# Fitting a nanobody to the RRM domain of TOFU-6

How do you grip a surface that mixes oily side chains with amides, exposed backbone and charge? Covering the oily parts is rewarding, but every polar group buried along the way gives up water and needs a new partner. That is the problem at this site on the RRM domain of embryonic developmental protein tofu-6, from Caenorhabditis elegans. Everything said here about structures and binding comes from computational prediction rather than measurement.

Target sequence: AGFHIRNIPKAWNDWNLFHVFQNFGKVSYCRVVGQSNDGQVQLGFVNMMSVADADEVRKNLNDGNLIGENFTLKVTDHKN

Starting nanobody: EVQLVESGGGLVQAGGSLRLSCAASGSTFDSIHMRWYRQAPGKQRELVASIFRSGITLYVDSVKGRFTISRDNAENTLYLQMNSLKPEDTAVYYCWDTNLARLQKNYWGQGTQVTVSS

Structure prediction before any mutation:
Amino acid sequence: AGFHIRNIPKAWNDWNLFHVFQNFGKVSYCRVVGQSNDGQVQLGFVNMMSVADADEVRKNLNDGNLIGENFTLKVTDHKN
Amino acid sequence: EVQLVESGGGLVQAGGSLRLSCAASGSTFDSIHMRWYRQAPGKQRELVASIFRSGITLYVDSVKGRFTISRDNAENTLYLQMNSLKPEDTAVYYCWDTNLARLQKNYWGQGTQVTVSS
């Protein structure tokens, strides 16, 4: 039960990403993996431990986004 | 059975500010996830903002930068600070708590009316 994460702030590491997603359930894998072409944002992956945990993430999306005070993460389903 | 009590609404002009409060009757908030919702006449209740025990906050796009959700564990109160109010923000505002939503059939309060005039 995994997600592609785009628009990750440049200053974030794996732990920042994990800190957001742990609020929805148990996280089994979480990694910031690269930068966008213009270097202004980062890309990553997050896998939730269960389908129920992943469903909790989906319930909190606004048009595919998690919109916080200092971030907007674009979240899409990741095919296995 | 725990009742949620919203307050702080009123009539304000566009560009104005209001601070909404939500408290639980006879209980404390020990919840991992709390939210504000709103419902305009003839429309479905919609999410406005969320706060988690971790302190992470989430917003819908239309209120980001204008509204701030917060909680005070010592006072057991959830807040919504609303700045730069627009007529489109006119609605009854309801607080929500994940534990009450799981445990009770009647978990909505009466809400508090916010009316923003142009």

Numbering runs sequentially along each chain and follows no antibody scheme. The target offers V20, N23, F24 and N60 on helices, L66 and I67 on strand, and N62, G68, E69 and F71 in loops. The starting binder meets it with CDR2 and the adjoining framework. Each variant is built on, and compared with, the best design so far, which I'll call the incumbent.

## 1. T57V/Y59L

Bearing the T57V/Y59L replacements, the binder is predicted to bind the target far less strongly. In CDR2, T57 only grazes target I67, G68 and E69, while Y59 pairs its backbone with target I67. The variant has no reliable docked arrangement. Leucine keeps the same backbone groups, so the lost ring or hydroxyls may matter, but neither replacement can be singled out.

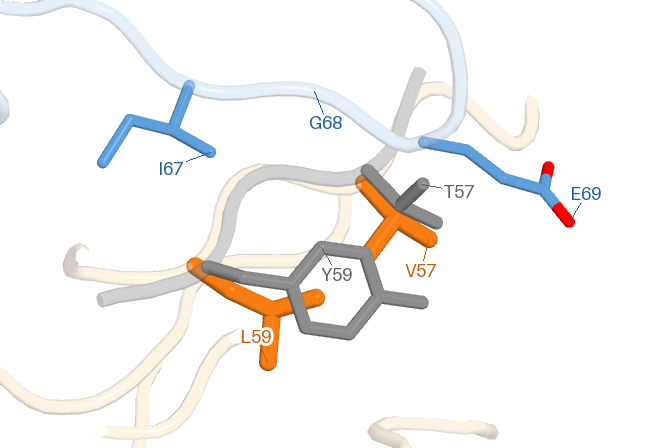
T57V/Y59L beside target I67, G68 and E69, with old side chains gray, new ones orange and target residues blue. Here and below, any dashes link polar atoms that lie close in one sampled model; the text counts only contacts that most of the models share.

## 2. S50K

For the binder in complex with the target, S50K is predicted to reduce affinity sharply. The small CDR2 serine just brushes target N60, and with lysine there the complex cannot be placed with confidence. A long, charged side chain may be hard to accommodate in this background, though the contacts don't establish why.

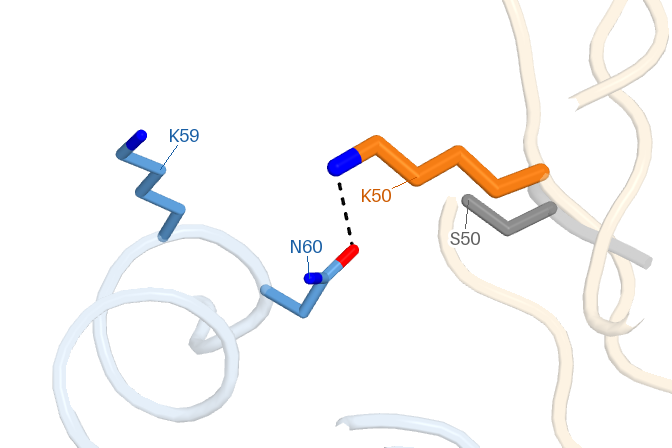
S50K with target K59 and N60.

## 3. R35H/S54I

Flagging R35H/S54I: predicted to be much looser than the incumbent. R35, in CDR1, has only marginal contact with target N60, whereas S54, in CDR2, hydrogen-bonds to target N23. No dependable pose emerges. Isoleucine's side chain cannot make that bond, which is a plausible cost, but the histidine could contribute too.

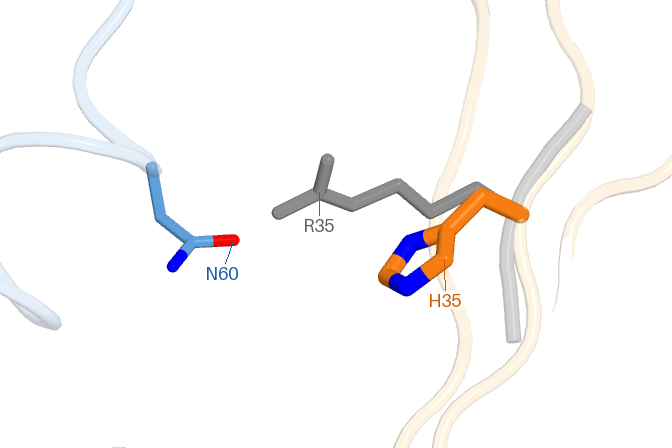
R35H near target N60, with the variant laid onto the earlier design's pose.

## 4. F52D/S54A

With F52D/S54A, the binder is expected to hold the target far more weakly. F52, in CDR2, rests against target N23 and F24. The variant trades that ring for a carboxylate and also removes the S54 hydroxyl that bonds to target N23, and its docking becomes uncertain. Either loss could loosen the grip on this helix.

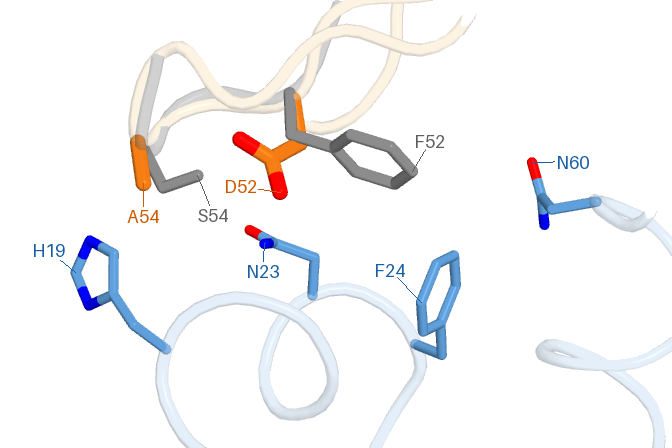
F52D/S54A laid onto the earlier pose, with target H19, N23, F24 and N60.

## 5. S50K/T57K

In the modelled complex, S50K/T57K enhances affinity, and it becomes the incumbent. Two glancing contacts turn into specific ones: K50 hydrogen-bonds to target N60, and K57 forms a salt bridge with target E69. Binder I56 also picks up target V20 and binder Y59 settles against target G68, while binder V60 leaves target N62.

S50K alone fared badly, so T57K makes the difference in that background. Perhaps the salt bridge secures an arrangement in which K50 can use its amine. Whether T57K would help alone is untested.

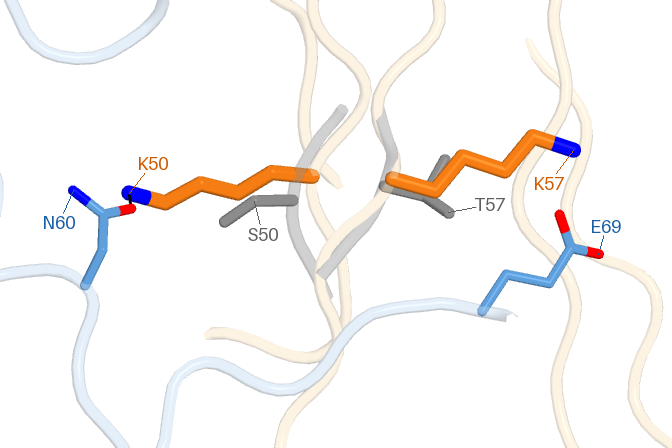
S50K/T57K with target N60 and E69.

## 6. L58F

Flagging L58F: probably far looser than the incumbent, going by the prediction. L58, in CDR2, nestles among target F24, N60, L66 and F71, a largely hydrophobic patch. Phenylalanine is hydrophobic too, yet it yields no trustworthy pose. I infer that the space suits a branched leucine better than a larger, rigid ring.

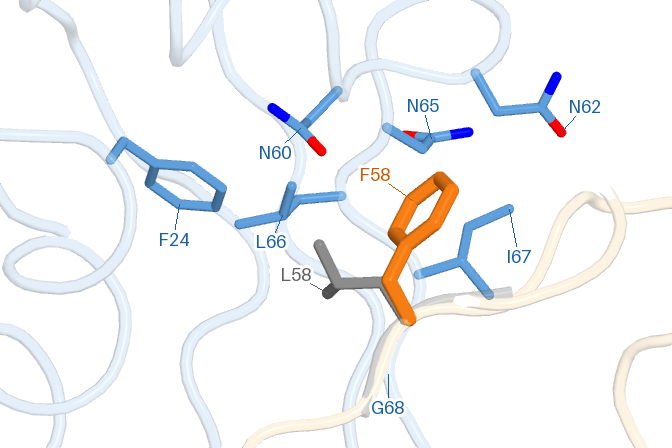
L58F laid onto the earlier pose, with target residues including F24, N60 and L66.

## 7. I56Q

Carrying I56Q, the binder is predicted to bind much less strongly. The CDR2 isoleucine lies against target H19, V20 and N23; glutamine keeps N23, drops the other two and reaches F71. Its amide finds no hydrogen bond to the target, so it may pay for shedding water without getting much back.

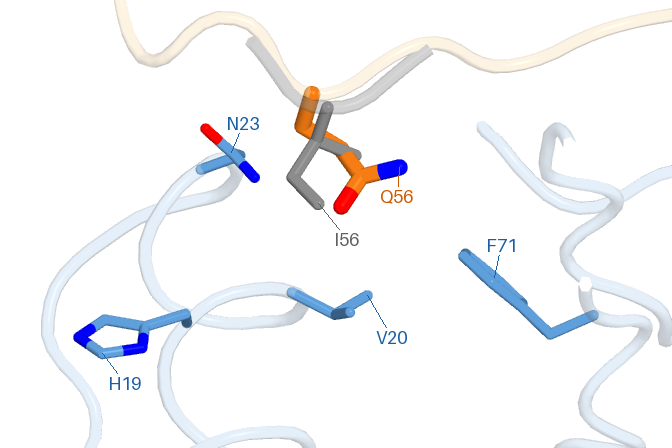
I56Q with target H19, V20, N23 and F71.

## 8. F52T

F52T is computed to be a strongly affinity-reducing change. The ring that covers target N23 and F24 gives way to a short, partly polar side chain, and no convincing complex results. This time position 52 changes alone, which suggests that its broad packing surface matters in its own right.

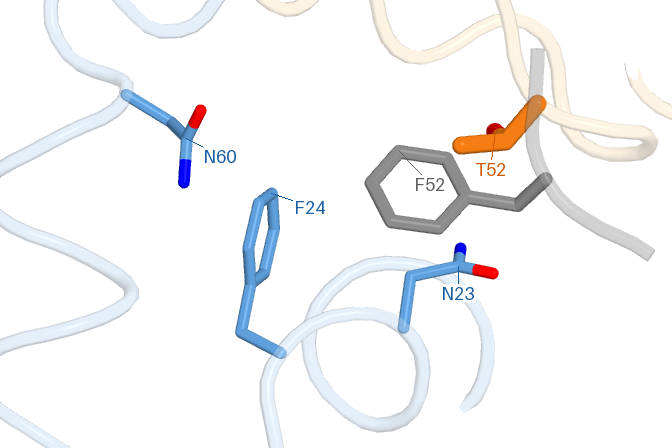
F52T with target N23, F24 and N60.

## 9. K50R

Flagging K50R: predicted looser than the incumbent. Arginine preserves the hydrogen bond to target N60 and adds packing against the same residue, so the contacts don't explain the decline. The wider guanidinium group may simply fit less comfortably than lysine's amine.

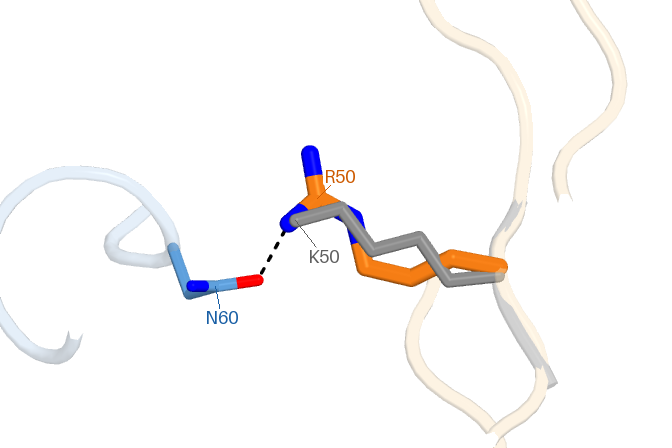
K50R with target N60.

## 10. I56T/L58W

Bearing I56T/L58W, the binder has a far weaker predicted hold on the target. Threonine shrinks the nonpolar surface facing target H19, V20 and N23, while tryptophan brings a double ring to the patch around target F24 and L66. The docking is left unresolved. Both replacements resemble earlier unfavorable ones, so the blame could be shared.

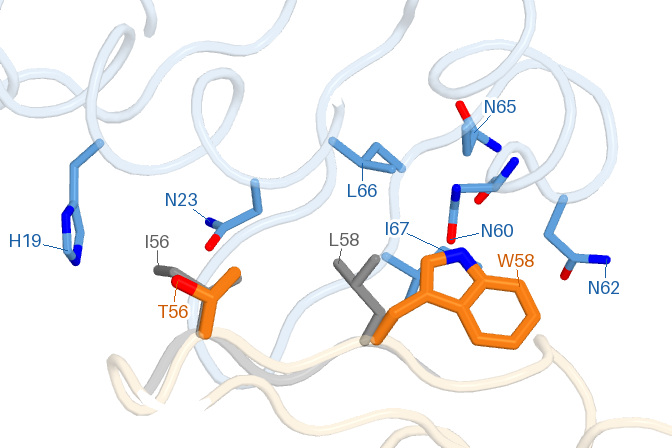
I56T/L58W laid onto the earlier pose, with target residues including H19, N23, N60 and L66.

## 11. I56L

For the complex, I56L is a predicted gain in affinity, and it joins both lysines in the incumbent. Leucine gives up target H19 and V20, keeps N23 and reaches F71. Those are the very partners glutamine had, with the opposite result. The likely distinction is chemistry: leucine branches farther from the backbone than isoleucine and presents hydrocarbon to the F71 ring, where glutamine brings an amide.

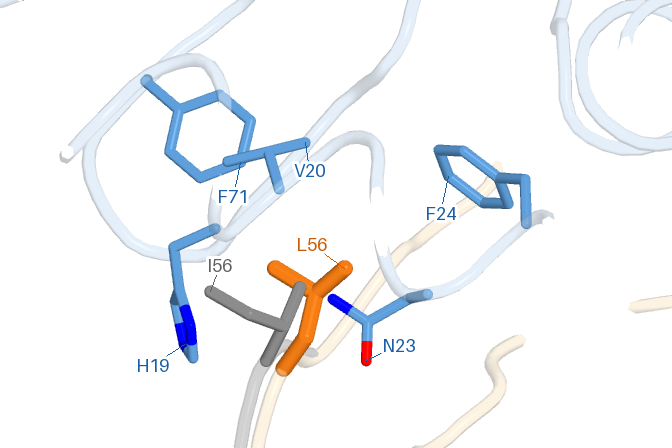
I56L with target H19, V20, N23, F24 and F71.

## 12. L103P

Flagging L103P: probably indistinguishable from the incumbent in predicted binding. Neither leucine nor proline at this CDR3 position makes lasting contact with the target, which presumably explains why restricting the backbone here matters so little. The incumbent keeps L103.

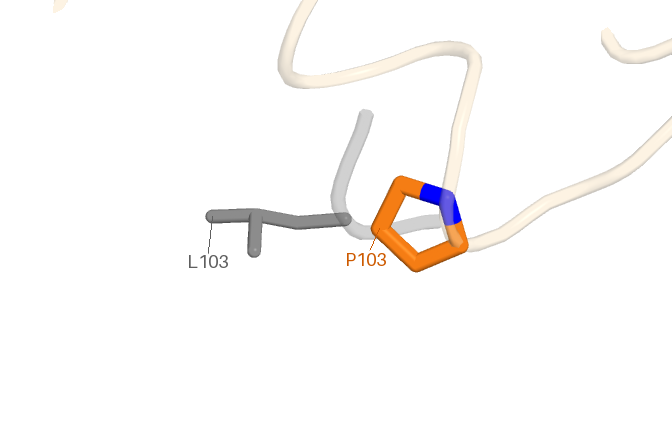
L103P, with no target residue close enough to draw.

## 13. Q104G/K105G

With Q104G/K105G, the binder is expected to bind with about the same strength. These CDR3 positions have no steady partner on the target before or after. Removing both side chains, including a positive charge, apparently costs the interface little, but the pair is not carried forward.

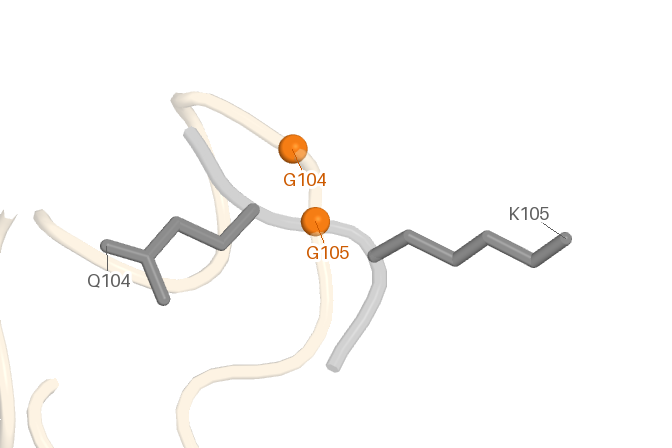
Q104G/K105G, with no target residue near enough to show.

## 14. S54E

S54E is modelled as a large loss of affinity. Serine's hydrogen bond to target N23 dwindles to a faint touch from glutamate. Binder L56 gains packing on target F24 and binder Y59 gains a hydrogen bond to target E69, but these don't compensate. A short hydroxyl seems better placed for the N23 amide than a long carboxylate.

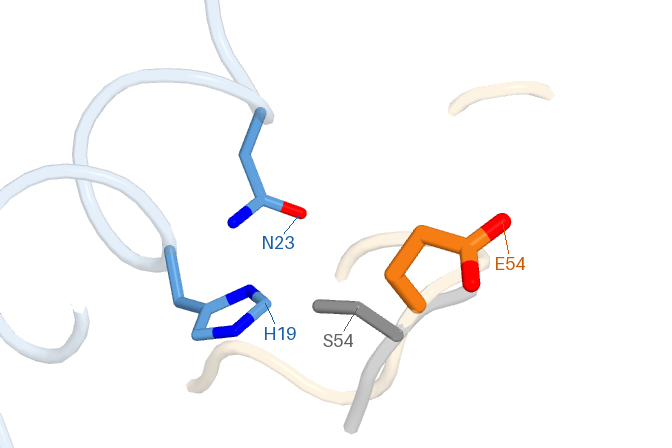
S54E with target H19 and N23.

## 15. L58K/Y59F

Flagging L58K/Y59F: predicted far looser than the incumbent. L58 now sits against target F24, N60 and L66, while Y59 pairs its backbone with target I67 and lies over G68 and E69. The variant has no credible pose. Putting a charge into the leucine's oily patch looks costly, though this pair alone cannot separate that from losing the tyrosine hydroxyl.

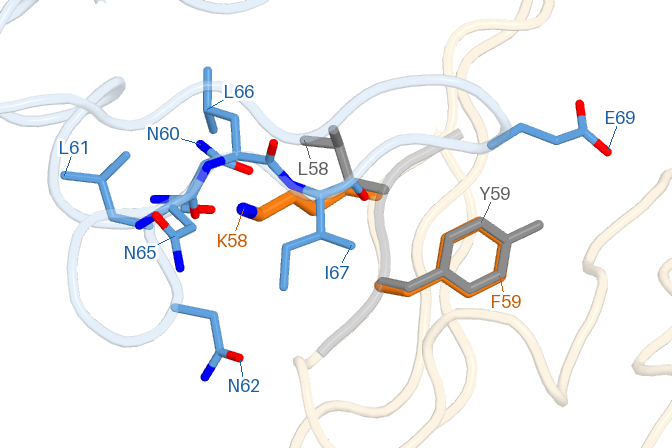
L58K/Y59F laid onto the earlier pose, with target residues including N60, L66, I67 and E69.

## 16. Y59F

Bearing Y59F alone, the binder is predicted to bind more strongly, making this the incumbent. Phenylalanine retains the backbone bond to target I67 and the packing on G68 and E69, and the binder's framework T68 gains a hydrogen bond to target E69. Removing the hydroxyl may let the neighboring groups settle more favorably. The result also points to L58K as the damaging half of the previous pair.

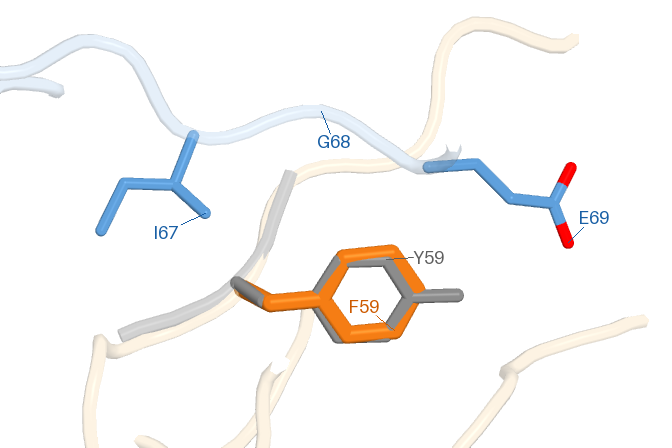
Y59F with target I67, G68 and E69.

## 17. F52Y/S54L

In the predicted complex, F52Y/S54L reduces affinity. Tyrosine keeps the packing on target N23 and F24 and adds hydrogen bonds to target E56 and N60. Leucine at 54 abandons the N23 bond and leans on target Q22. Elsewhere, binder L56 gains target F24, while binder D61 loses its backbone bond to target N62. The new contacts apparently fail to repay the lost ones, but tyrosine's own effect remains unknown.

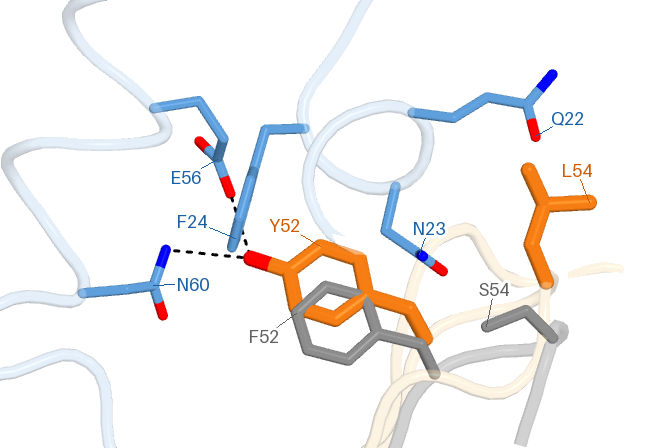
F52Y/S54L with target Q22, N23, F24, E56 and N60.

## 18. F59W

Flagging F59W: expected to be much looser than the incumbent. Tryptophan keeps the same contacts with target I67, G68 and E69, but its neighbors suffer. Binder K57 and T68 lose their salt bridge and hydrogen bond to target E69, and binder L58 comes away from target N60. The larger ring probably displaces the surrounding network.

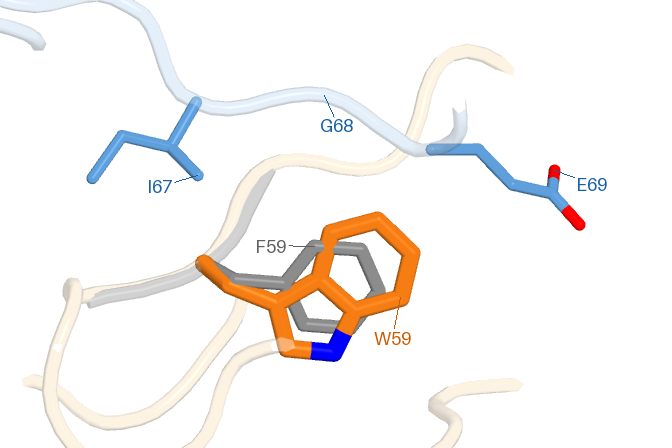
F59W with target I67, G68 and E69.

## 19. F52Q/L58Y

Carrying F52Q/L58Y, the binder is predicted to bind far less strongly. Glutamine removes the ring over target N23 and F24, and tyrosine adds bulk and a hydroxyl where leucine meets target F24, N60 and L66. No well-defined complex is found. This agrees with the single replacements at both positions, without showing which matters more here.

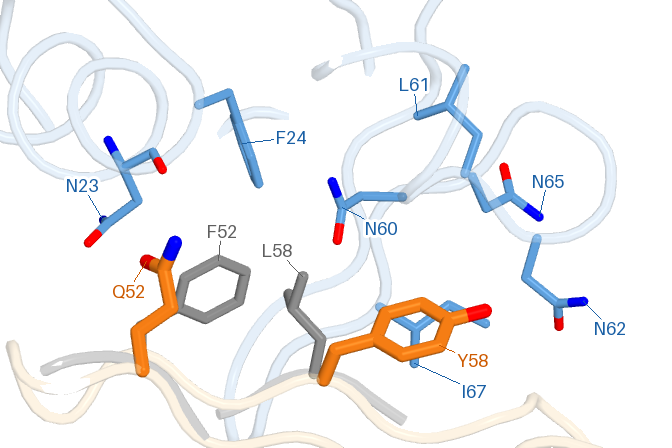
F52Q/L58Y laid onto the earlier pose, with target residues including N23, F24 and N60.

## What this target wants from a binder

The best design overall carries S50K/I56L/T57K/Y59F. Its modelled interface is confident, and its predicted binding is far better than that of the starting nanobody.

Final sequence: EVQLVESGGGLVQAGGSLRLSCAASGSTFDSIHMRWYRQAPGKQRELVAKIFRSGLKLFVDSVKGRFTISRDNAENTLYLQMNSLKPEDTAVYYCWDTNLARLQKNYWGQGTQVTVSS

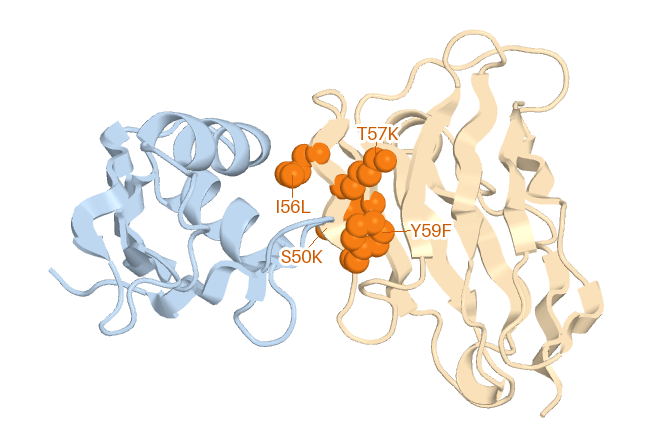
The whole final complex, with the target pale blue, the binder pale orange and side chains that differ from the start as orange spheres.

The predictions favor an interface carried by CDR2, with a closely fitted hydrophobic center. On the binder, that means phenylalanine at 52 against target N23 and F24, leucine at 56 reaching target F71, and leucine at 58 against target F24, N60 and L66. Phenylalanine at 59 covers target G68 and E69 while its backbone pairs with I67.

Around that center they favor polar groups of the right reach: binder S54 for target N23, K57 for target E69, and K50 for target N60, the last supported only in company with K57. The framework helps through binder D61 with target N62, K64 with target I67 and T72, and T68 with target E69. The CDR3 replacements tried at 103 to 105 make little difference.

The predictions argue against small or polar substitutes for the ring at 52, polar side chains at 56, rings or lysine at 58, glutamate at 54, arginine at 50 and tryptophan at 59. Here they favor side chains that suit the local chemistry and leave their neighbors' interactions intact, even over ones that add contacts.